Designing a minibinder against ATP synthase F1 subunit epsilon

The target was ATP synthase F1 subunit epsilon from Mycoplasmopsis.

Target sequence: MSEKTTHLRIITTDKIFFEDDVRIVTLNTSNGYTGILPKHTPFFTNIEIGKLTINYEKDPDYRVCTISNGLLYVDPEKISILTDDIIFADEIDIEKAEIDRRLALKNLEVYKNTHEALKYELKLKKALNRIDVFYSTRK

Starting binder sequence: RRVRKLEVVAPDLNITDEELIAAAALYFGMRRVMEDSSLEELDAYFEENKDRLPDPFELVYEDDDGRIHRRRRRR

In silico complex, binder last:
């Protein structure tokens, strides 16, 4: 009956964001974008900012998210993701993301060559990721 | 002092959900603390959570001078 699945749990600092049996998860890791299938050998790594997808694009339960930094643990039975910044692509507020991009760019110019620049580089990366995912998931 | 990159190094086997949640709490707590905190505060935060973490467990981070720092769960 069921196809091969693994148990995905995505946890933020204050709630379970998503939990279900899934056929594949793809996300950006410190070794690049990786697709994780059921029964994968045990593996731990750090998550990099990017796009996270659940299942296959043709599946009715396909979901796309933006995700920021986090931790990933995989074993043959489960995928555990812990992050402090994840949003479903269909819930992205594009107007806010564009404002965030512009503000981050302004602050990078104001604080160039300072330690504060690192904060605004991260804010810019997050905004650009949201904008990119928003447009790539909508036709 | 600023941290440009924070990484967690943990075993690829036998990490329990409780250990992973503890590692994540430390990781995200440290990310917030490191923006404005001293190394002494980072060490204290690590020691407070050490017994809840995977064994072995290592935090690796690069400061804004490019120096690599390591904090390991001991013995």
């Amino acid at each position: 009956m069921s196809e091969k699945t693994t148990h995905l749990r995505i946890i933020t600092t204050d709630k379970i964001f998503f939990e279900d049996d899934v056929r594949i998860v793809t996300l950006n890791t410190s070794n690049g974008y990786t697709g994780i299938l059921p029964k994968h050998t045990p593996f731990f790594t750090n998550i990099e900012i990017g796009k996270l997808t659940i299942n296959y694009e043709k599946d009715p339960d396909y979901r796309v998210c933006t995700i920021s930094n986090g931790l990933l643990y995989v074993d043959p039975e489960k995928i555990s993701i812990l992050t402090d910044d994840i949003i479903f692509a269909d819930e992205i507020d594009i107007e806010k993301a564009e404002i965030d991009r512009r503000l981050a760019l302004k602050n990078l110019e104001v604080y160039k060559n300072t330690h504060e620049a690192l904060k605004y580089e991260l804010k810019l990366k997050k905004a650009l990721n949201r904008i990119d995912v928003f447009y790539s998931t909508r036709k | 002092r600023r941290v440009r990159k924070l990484e967690v190094v943990a075993p690829d086997l036998n990490i329990t959900d409780e250990e992973l949640i503890a590692a994540a709490a430390l990781y995200f707590g440290m990310r917030r603390v490191m923006e404005d905190s001293s190394l002494e505060e980072l060490d204290a935060y690590f020691e407070e959570n050490k017994d809840r973490l995977p064994d072995p467990f290592e935090l690796v981070y690069e400061d804004d001078d490019g120096r690599i720092h390591r904090r390991r769960r001991r013995r």

All structures and binding effects described here were computed predictions, not measurements.

The first design combined D12W in a binder loop with L20Y and Y27Q in the first helix. Its predicted engagement of the target waned compared with the start. Neither binder could be placed reliably on the target, so contacts offered no explanation, and the starting sequence was kept.

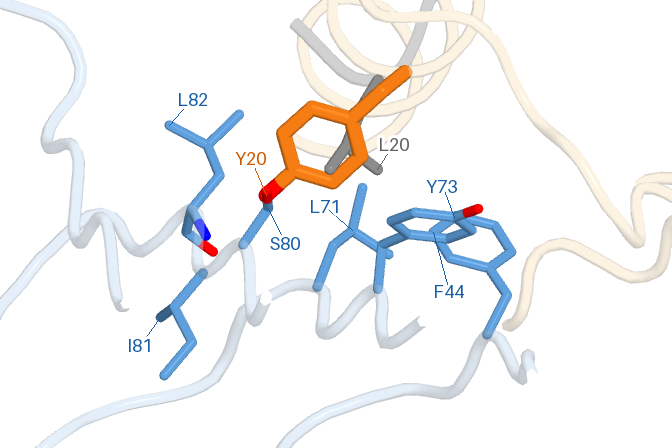
L20Y is shown near target F44, L71, Y73 and L82, with the old side chain in gray, the new one in orange and target residues in blue. The close-ups each come from a single predicted structure, whose polar contacts are dashed; the text follows the consensus of the predictions, so the two can differ.

The next design carried I15M in a loop, with D17Y and F28E in the first helix. Relative to the start, it was predicted to bind worse. The helix lost an acid at one position and gained one at another, but with no dependable model of either complex, the cause remained unknown.

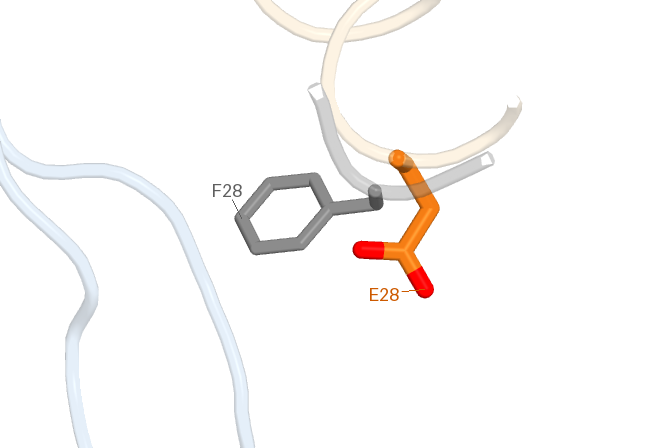
F28E is shown with the old binder superimposed on the new pose and no target residue near enough to draw.

With V8Q, in the binder's first strand, the computed affinity came out behind that of the start. Valine favors strands, so a flexible, polar glutamine may have suited the fold less well. The position of the binder on the target was still uncertain.

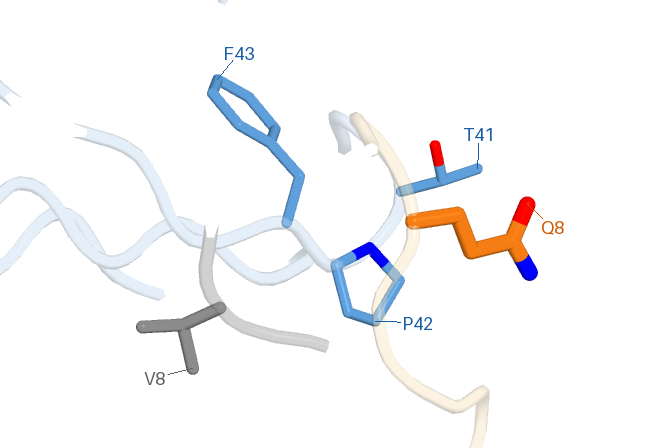
V8Q is shown near target T41, P42 and F43, with the old binder superimposed on the new pose.

A design with V8S at the same position was predicted to underperform the start. It too lacked a reliable binding mode. Both a small and a longer polar residue had now fared worse, suggesting that valine's hydrophobic, branched character was useful.

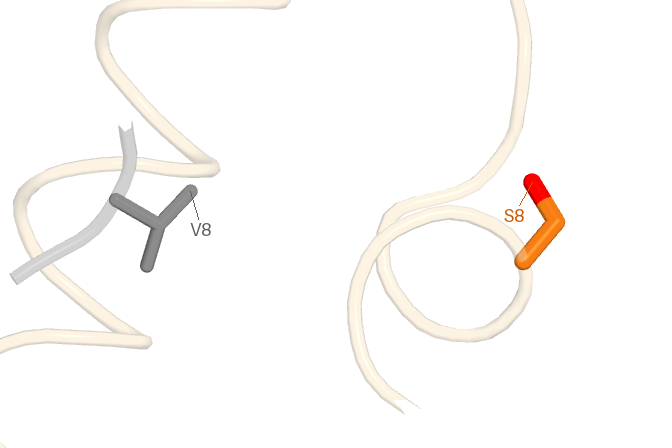
V8S is shown with the old binder overlaid on the new pose and no target residue within drawing range.

With R31F, in the first helix, predicted engagement of the target intensified greatly. The binder now had a well-defined placement, with F31 against target N69 in a loop and L122 in a helix. An aromatic ring can cover a leucine without the cost of burying a charge, which may explain why it suited this spot better than arginine. This became the best design so far, and R31F was carried forward.

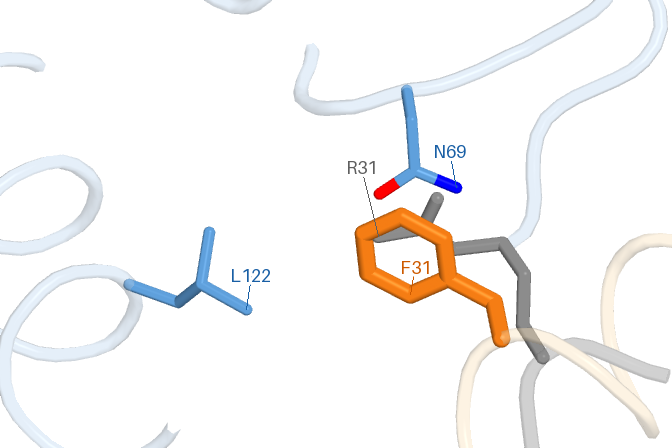
R31F is shown with target N69 and L122.

Relative to the best design so far, R4W in the first strand was predicted to bind far worse. Binder R4 had only grazed target L118, yet with tryptophan the complex could no longer be modeled reliably. So slight a contact did not explain the loss, although the added bulk or the missing charge may have mattered.

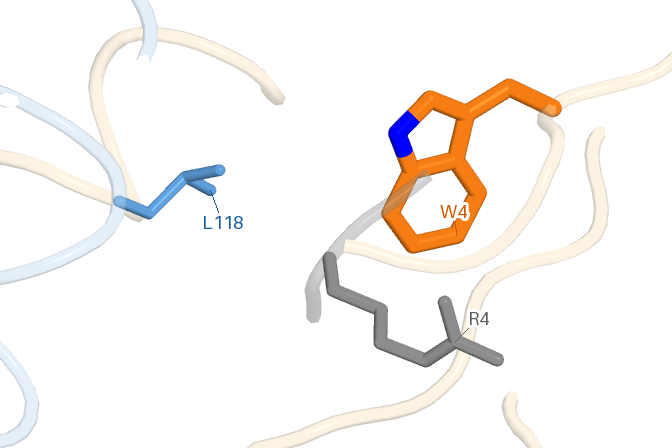
R4W is shown near target L118, with the variant superimposed on the earlier design's pose.

The computed affinity of the L20A variant came out far behind that of the best design so far. From the first helix, binder L20 had nestled among F44, Y73 and L82, a hydrophobic patch on the target's strands. With alanine, the binder lost its defined placement. A methyl group was probably too short to fill the space among those large side chains.

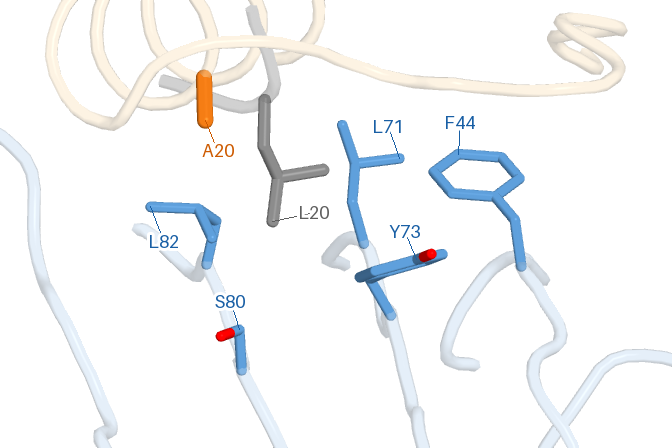
L20A is shown among target F44, L71, Y73, S80 and L82, with the variant overlaid on the earlier pose.

A design with R2N, in the loop at the binder's amino terminus, was predicted to underperform the best design so far by a wide margin. R2 had rested against target H115 and formed a hydrogen bond to its backbone, whereas the variant had no dependable binding mode. Asparagine can also donate hydrogen bonds, so arginine's reach or positive charge may have been what counted.

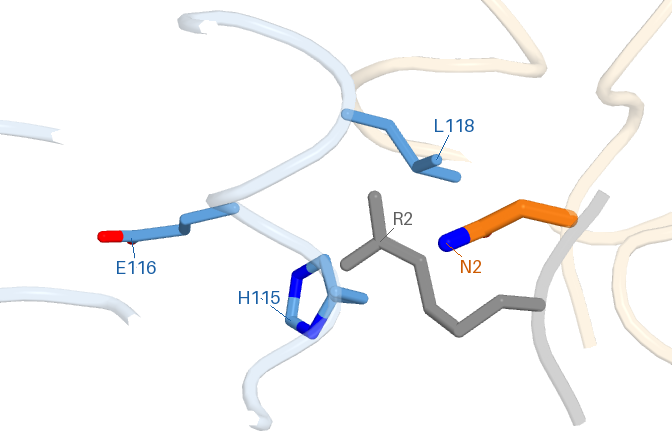
R2N is shown with target H115, E116 and L118.

With Y27F, in the first helix, predicted engagement persisted about unchanged. The tyrosine had lain against target G70 and L71, and the phenylalanine lay against N69 and L71. The ring thus kept its hydrophobic partner, and the hydroxyl appeared dispensable. The substitution was not carried forward.

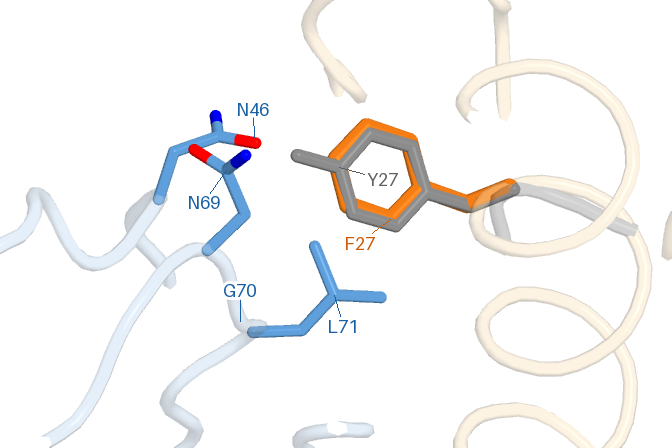
Y27F is shown with target N46, N69, G70 and L71.

Relative to the best design so far, M34R, late in the first helix, was expected to bind far worse. The methionine had made a nonpolar contact with L118 on a target helix, and with arginine the binder's placement became uncertain. A leucine offers nothing to compensate a charged group for lost water, which was a plausible reason for the drop.

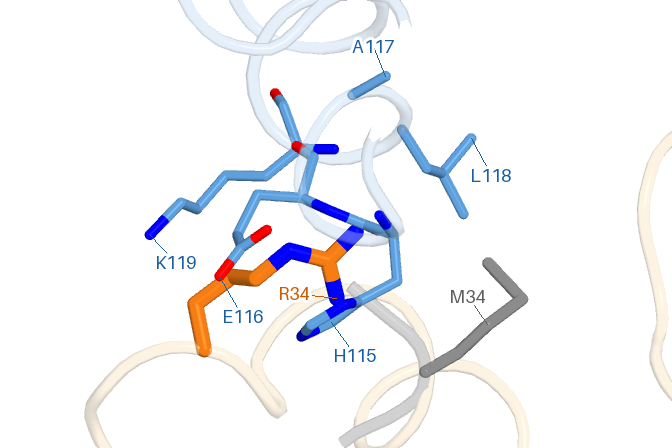
M34R is shown beside target residues H115 through K119, with the variant superimposed on the earlier pose.

The next design combined A25R in the first helix, R52K in the second and P56I in a loop. Its computed affinity came out ahead of the best design so far. Binder A25 had no lasting contact with the target, whereas R25 reached target D14 and formed a salt bridge. Positions 52 and 56 made no consistent contact before or after.

A binder loop also shifted its contacts. L13 settled against target F43 and F44 and took over from binder N14 a backbone hydrogen bond to target Y73, while binder D12 lost its contact with F43 and its hydrogen bond to the F44 backbone. The new charge pair and the more hydrophobic cover for those rings could both have helped, but no single substitution could be credited. All three were carried forward with R31F as the best design so far.

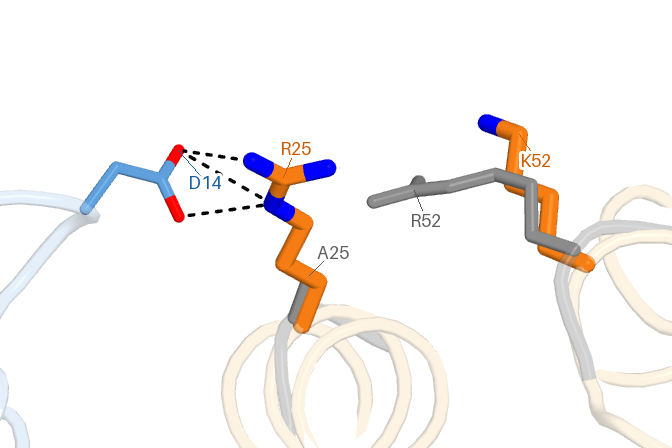
A25R and R52K are shown with target D14.

With M34F, D36K and S37H, around the end of the first helix, predicted engagement waned sharply. F34 still met target L118, as the methionine had. D36 had leaned on target E116, but K36 only brushed H115, and H37 lost the faint contact that S37 had made with that target histidine. The hydrogen bond between the backbones of binder E35 and target K119 also disappeared. Together, the substitutions may have unseated this end of the helix.

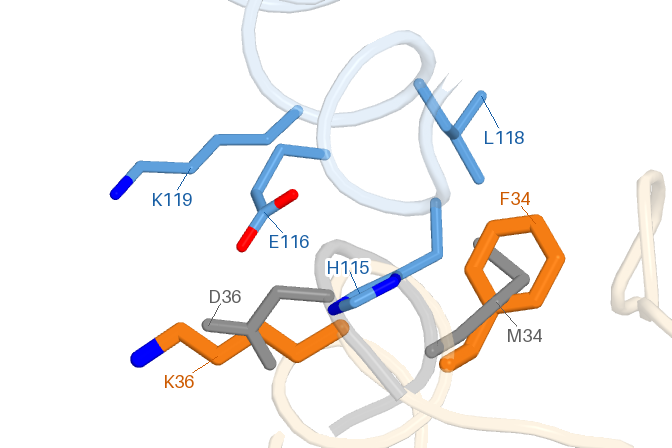
D36K and M34F are shown with target H115, E116, L118 and K119.

Another design placed D17E, A24Q and R25N in the first helix. Relative to the best design so far, it was predicted to bind worse. D17 had formed salt bridges with target R9 and K78, while the longer E17 kept the R9 bridge and touched target I11. Q24 retained alanine's contact with target L82 and added L71. N25 gave up the bridge to target D14 and only skimmed T13, and binder F28 lost contact with target G70, L82 and T83. Lost charge pairs or disturbed packing could each have contributed.

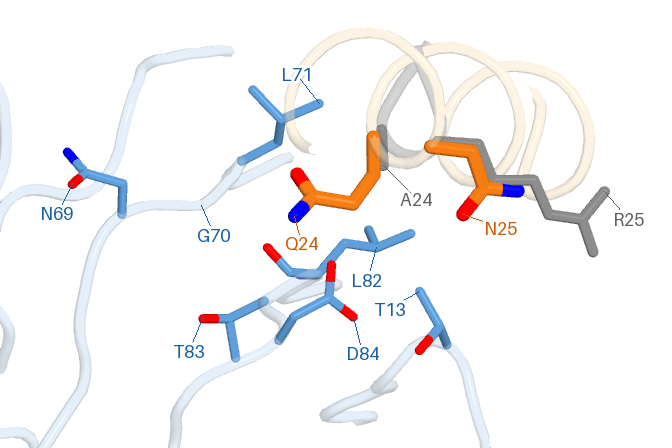
A24Q and R25N are shown with target residues including T13, L71, L82 and T83.

The computed affinity of a variant with R2E, E7Q and F28V came out far behind that of the best design so far. E2 stayed against target H115, its hydrogen bond moving from the backbone of target T114 to that of H115. In the first strand, Q7 kept the hydrogen bond to target S30 and the contact with N46 while removing a negative charge near target E48, but any benefit was outweighed. F28 had spanned target G70, L82, T83 and D84, whereas V28 reached only D84, and binder E35 lost its hold on target K119. The missing ring and the charge reversal at position 2 were both plausible causes.

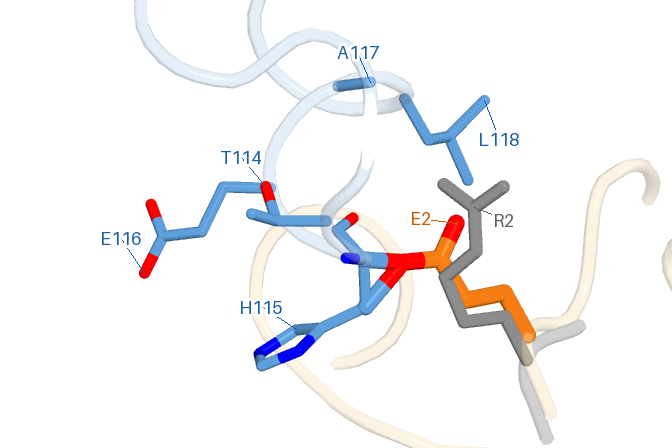
R2E is shown beside target residues T114 through L118.

A design with R4K and V8E in the first strand and D36E in the first helix was predicted to underperform the best design so far severely. V8 had sat against target F44 and L71, with a backbone hydrogen bond to N46, while R4 had lightly touched target L118 and D36 had met E116. The variant could not be placed reliably. An acid facing hydrophobic residues was the likeliest difficulty, although V8E was not tested alone.

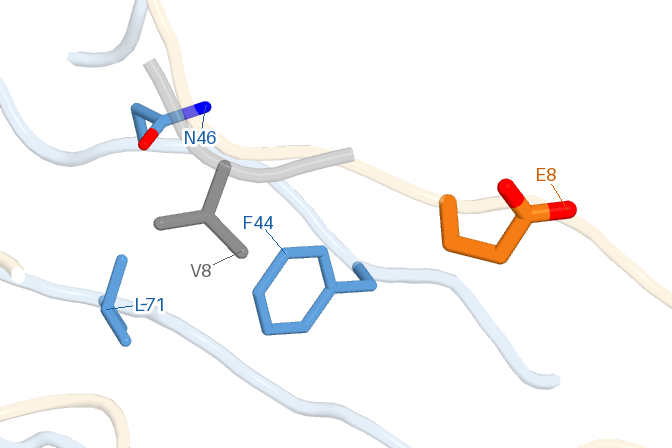
V8E is shown with target F44, N46 and L71, with the variant overlaid on the earlier pose.

With V8L, F28Y and E35M, predicted engagement fell steeply. L8 preserved valine's contacts. Y28 gained a hydrogen bond to the backbone of target N69 and stayed on T83 and D84, but left G70 and L82. M35, in the first helix, still touched target L122 but lacked glutamate's packing and backbone hydrogen bond with K119. Elsewhere, binder R2 gained a hydrogen bond to target H115, while binder L13 came away from target F43 and F44, and binder I21 from target L82. The new hydrogen bonds apparently could not make up for such widespread loosening.

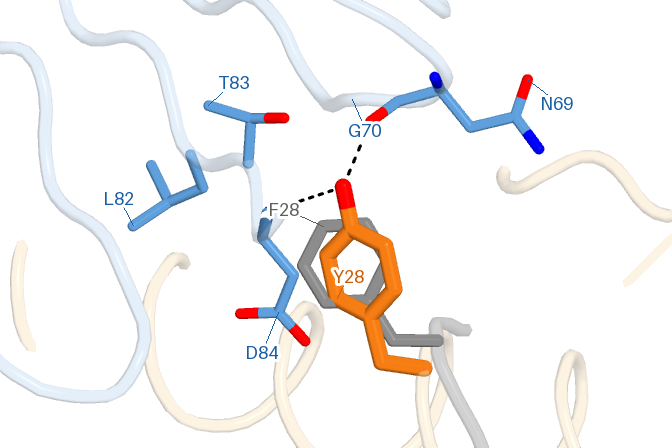
F28Y is shown with target N69, G70, L82, T83 and D84.

The next design carried R4Y in the first strand, with A10L and L13W in the following loop. Relative to the best design so far, it was expected to bind far worse. Y4 lost arginine's slight contact with target L118, and L10 lost alanine's contact with target F44. W13 kept leucine's target partners, P42, F43, F44 and Y73. Binder L6 now met target F44 and L71, and binder Y27 hydrogen bonded to target N46, but binder R2 no longer lay against target H115, and binder E7 let go of target S30 and N46. The bulkier side chains may have shifted the strand into a poorer fit.

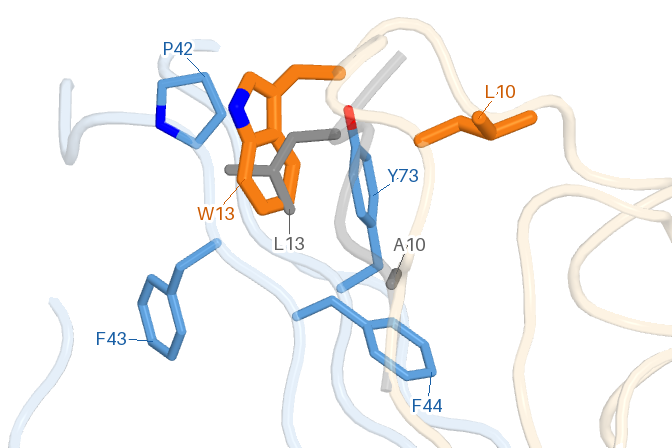
L13W and A10L are shown with target P42, F43, F44 and Y73.

The computed affinity of the D36T variant came out about even with the best design so far. At the end of the first helix, aspartate had touched target E116, and threonine touched K119 instead. The negative charge therefore seemed unnecessary, but with no clear gain, D36 was retained.

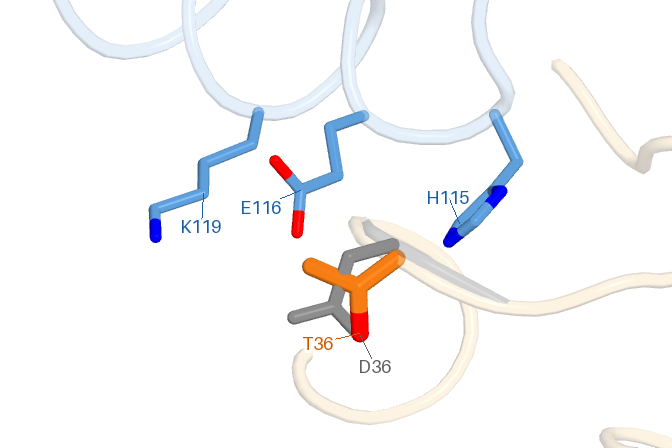
D36T is shown with target H115, E116 and K119.

A design with F28A was predicted to underperform the best design so far. Where the ring had covered target G70, L82, T83 and D84, alanine scarcely reached D84. Binder I21 lost target L82, binder M34 lost target L118, and binder E35 lost its backbone hydrogen bond with target K119. New salt bridges joined binder R2 and E35 to target E116 and K126, respectively, and binder D64 hydrogen bonded to target H115, but these did not compensate. This single substitution suggested that F28 helped seat the whole helix.

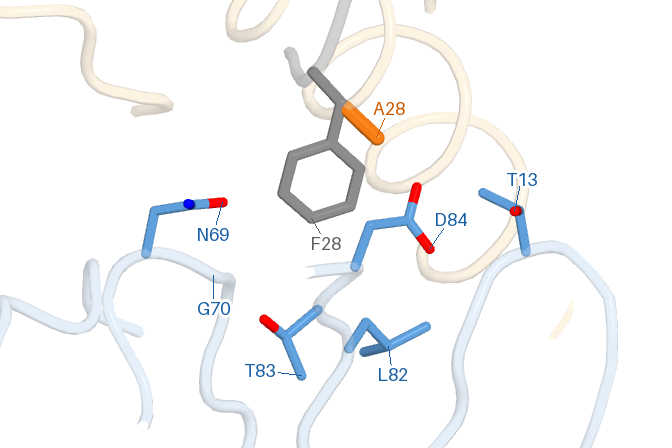
F28A is shown with target T13, N69, G70, L82, T83 and D84.

The best design overall carried A25R, R31F, R52K and P56I. It was predicted to bind far better than the start, and its interface was modeled with confidence.

Final binder sequence: RRVRKLEVVAPDLNITDEELIAAARLYFGMFRVMEDSSLEELDAYFEENKDKLPDIFELVYEDDDGRIHRRRRRR

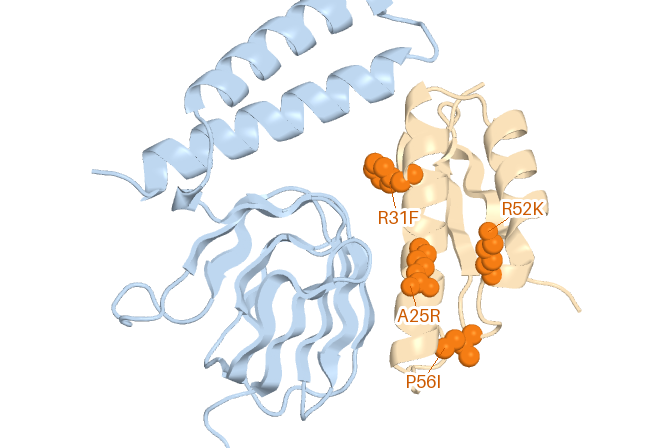
The final complex is shown with the target in pale blue, the binder in pale orange and the side chains that differ from the start as orange spheres.

Taken together, the predictions favored a binder that covered the target's hydrophobic strand surface, around F43, F44, L71, Y73 and L82, with closely fitting nonpolar side chains. Binder V8, A10, L13, I15 and F57 supplied these from a strand and loops, and L20, I21, A24, Y27 and F28 from the first helix. Positions 20 and 28 needed more bulk than alanine, while either tyrosine or phenylalanine served at 27. Facing target L122 and L118, the predictions favored phenylalanine at binder position 31, the clearest single gain, and methionine at 34, with arginine strongly disfavored at both.

Around that core, the favored design paired binder D17 with target R9 and K78, and binder R25 with target D14, although neither pairing was tested alone. It also kept a long, positively charged R2 beside target T114 and H115, and the backbone of binder E35 within bonding reach of target K119. Position 36 tolerated threonine. The predictions argued against polar residues at position 8, tryptophan at 4, and enlarging several strand and loop residues at once. They also disfavored designs that gained polar contacts while giving up hydrophobic packing.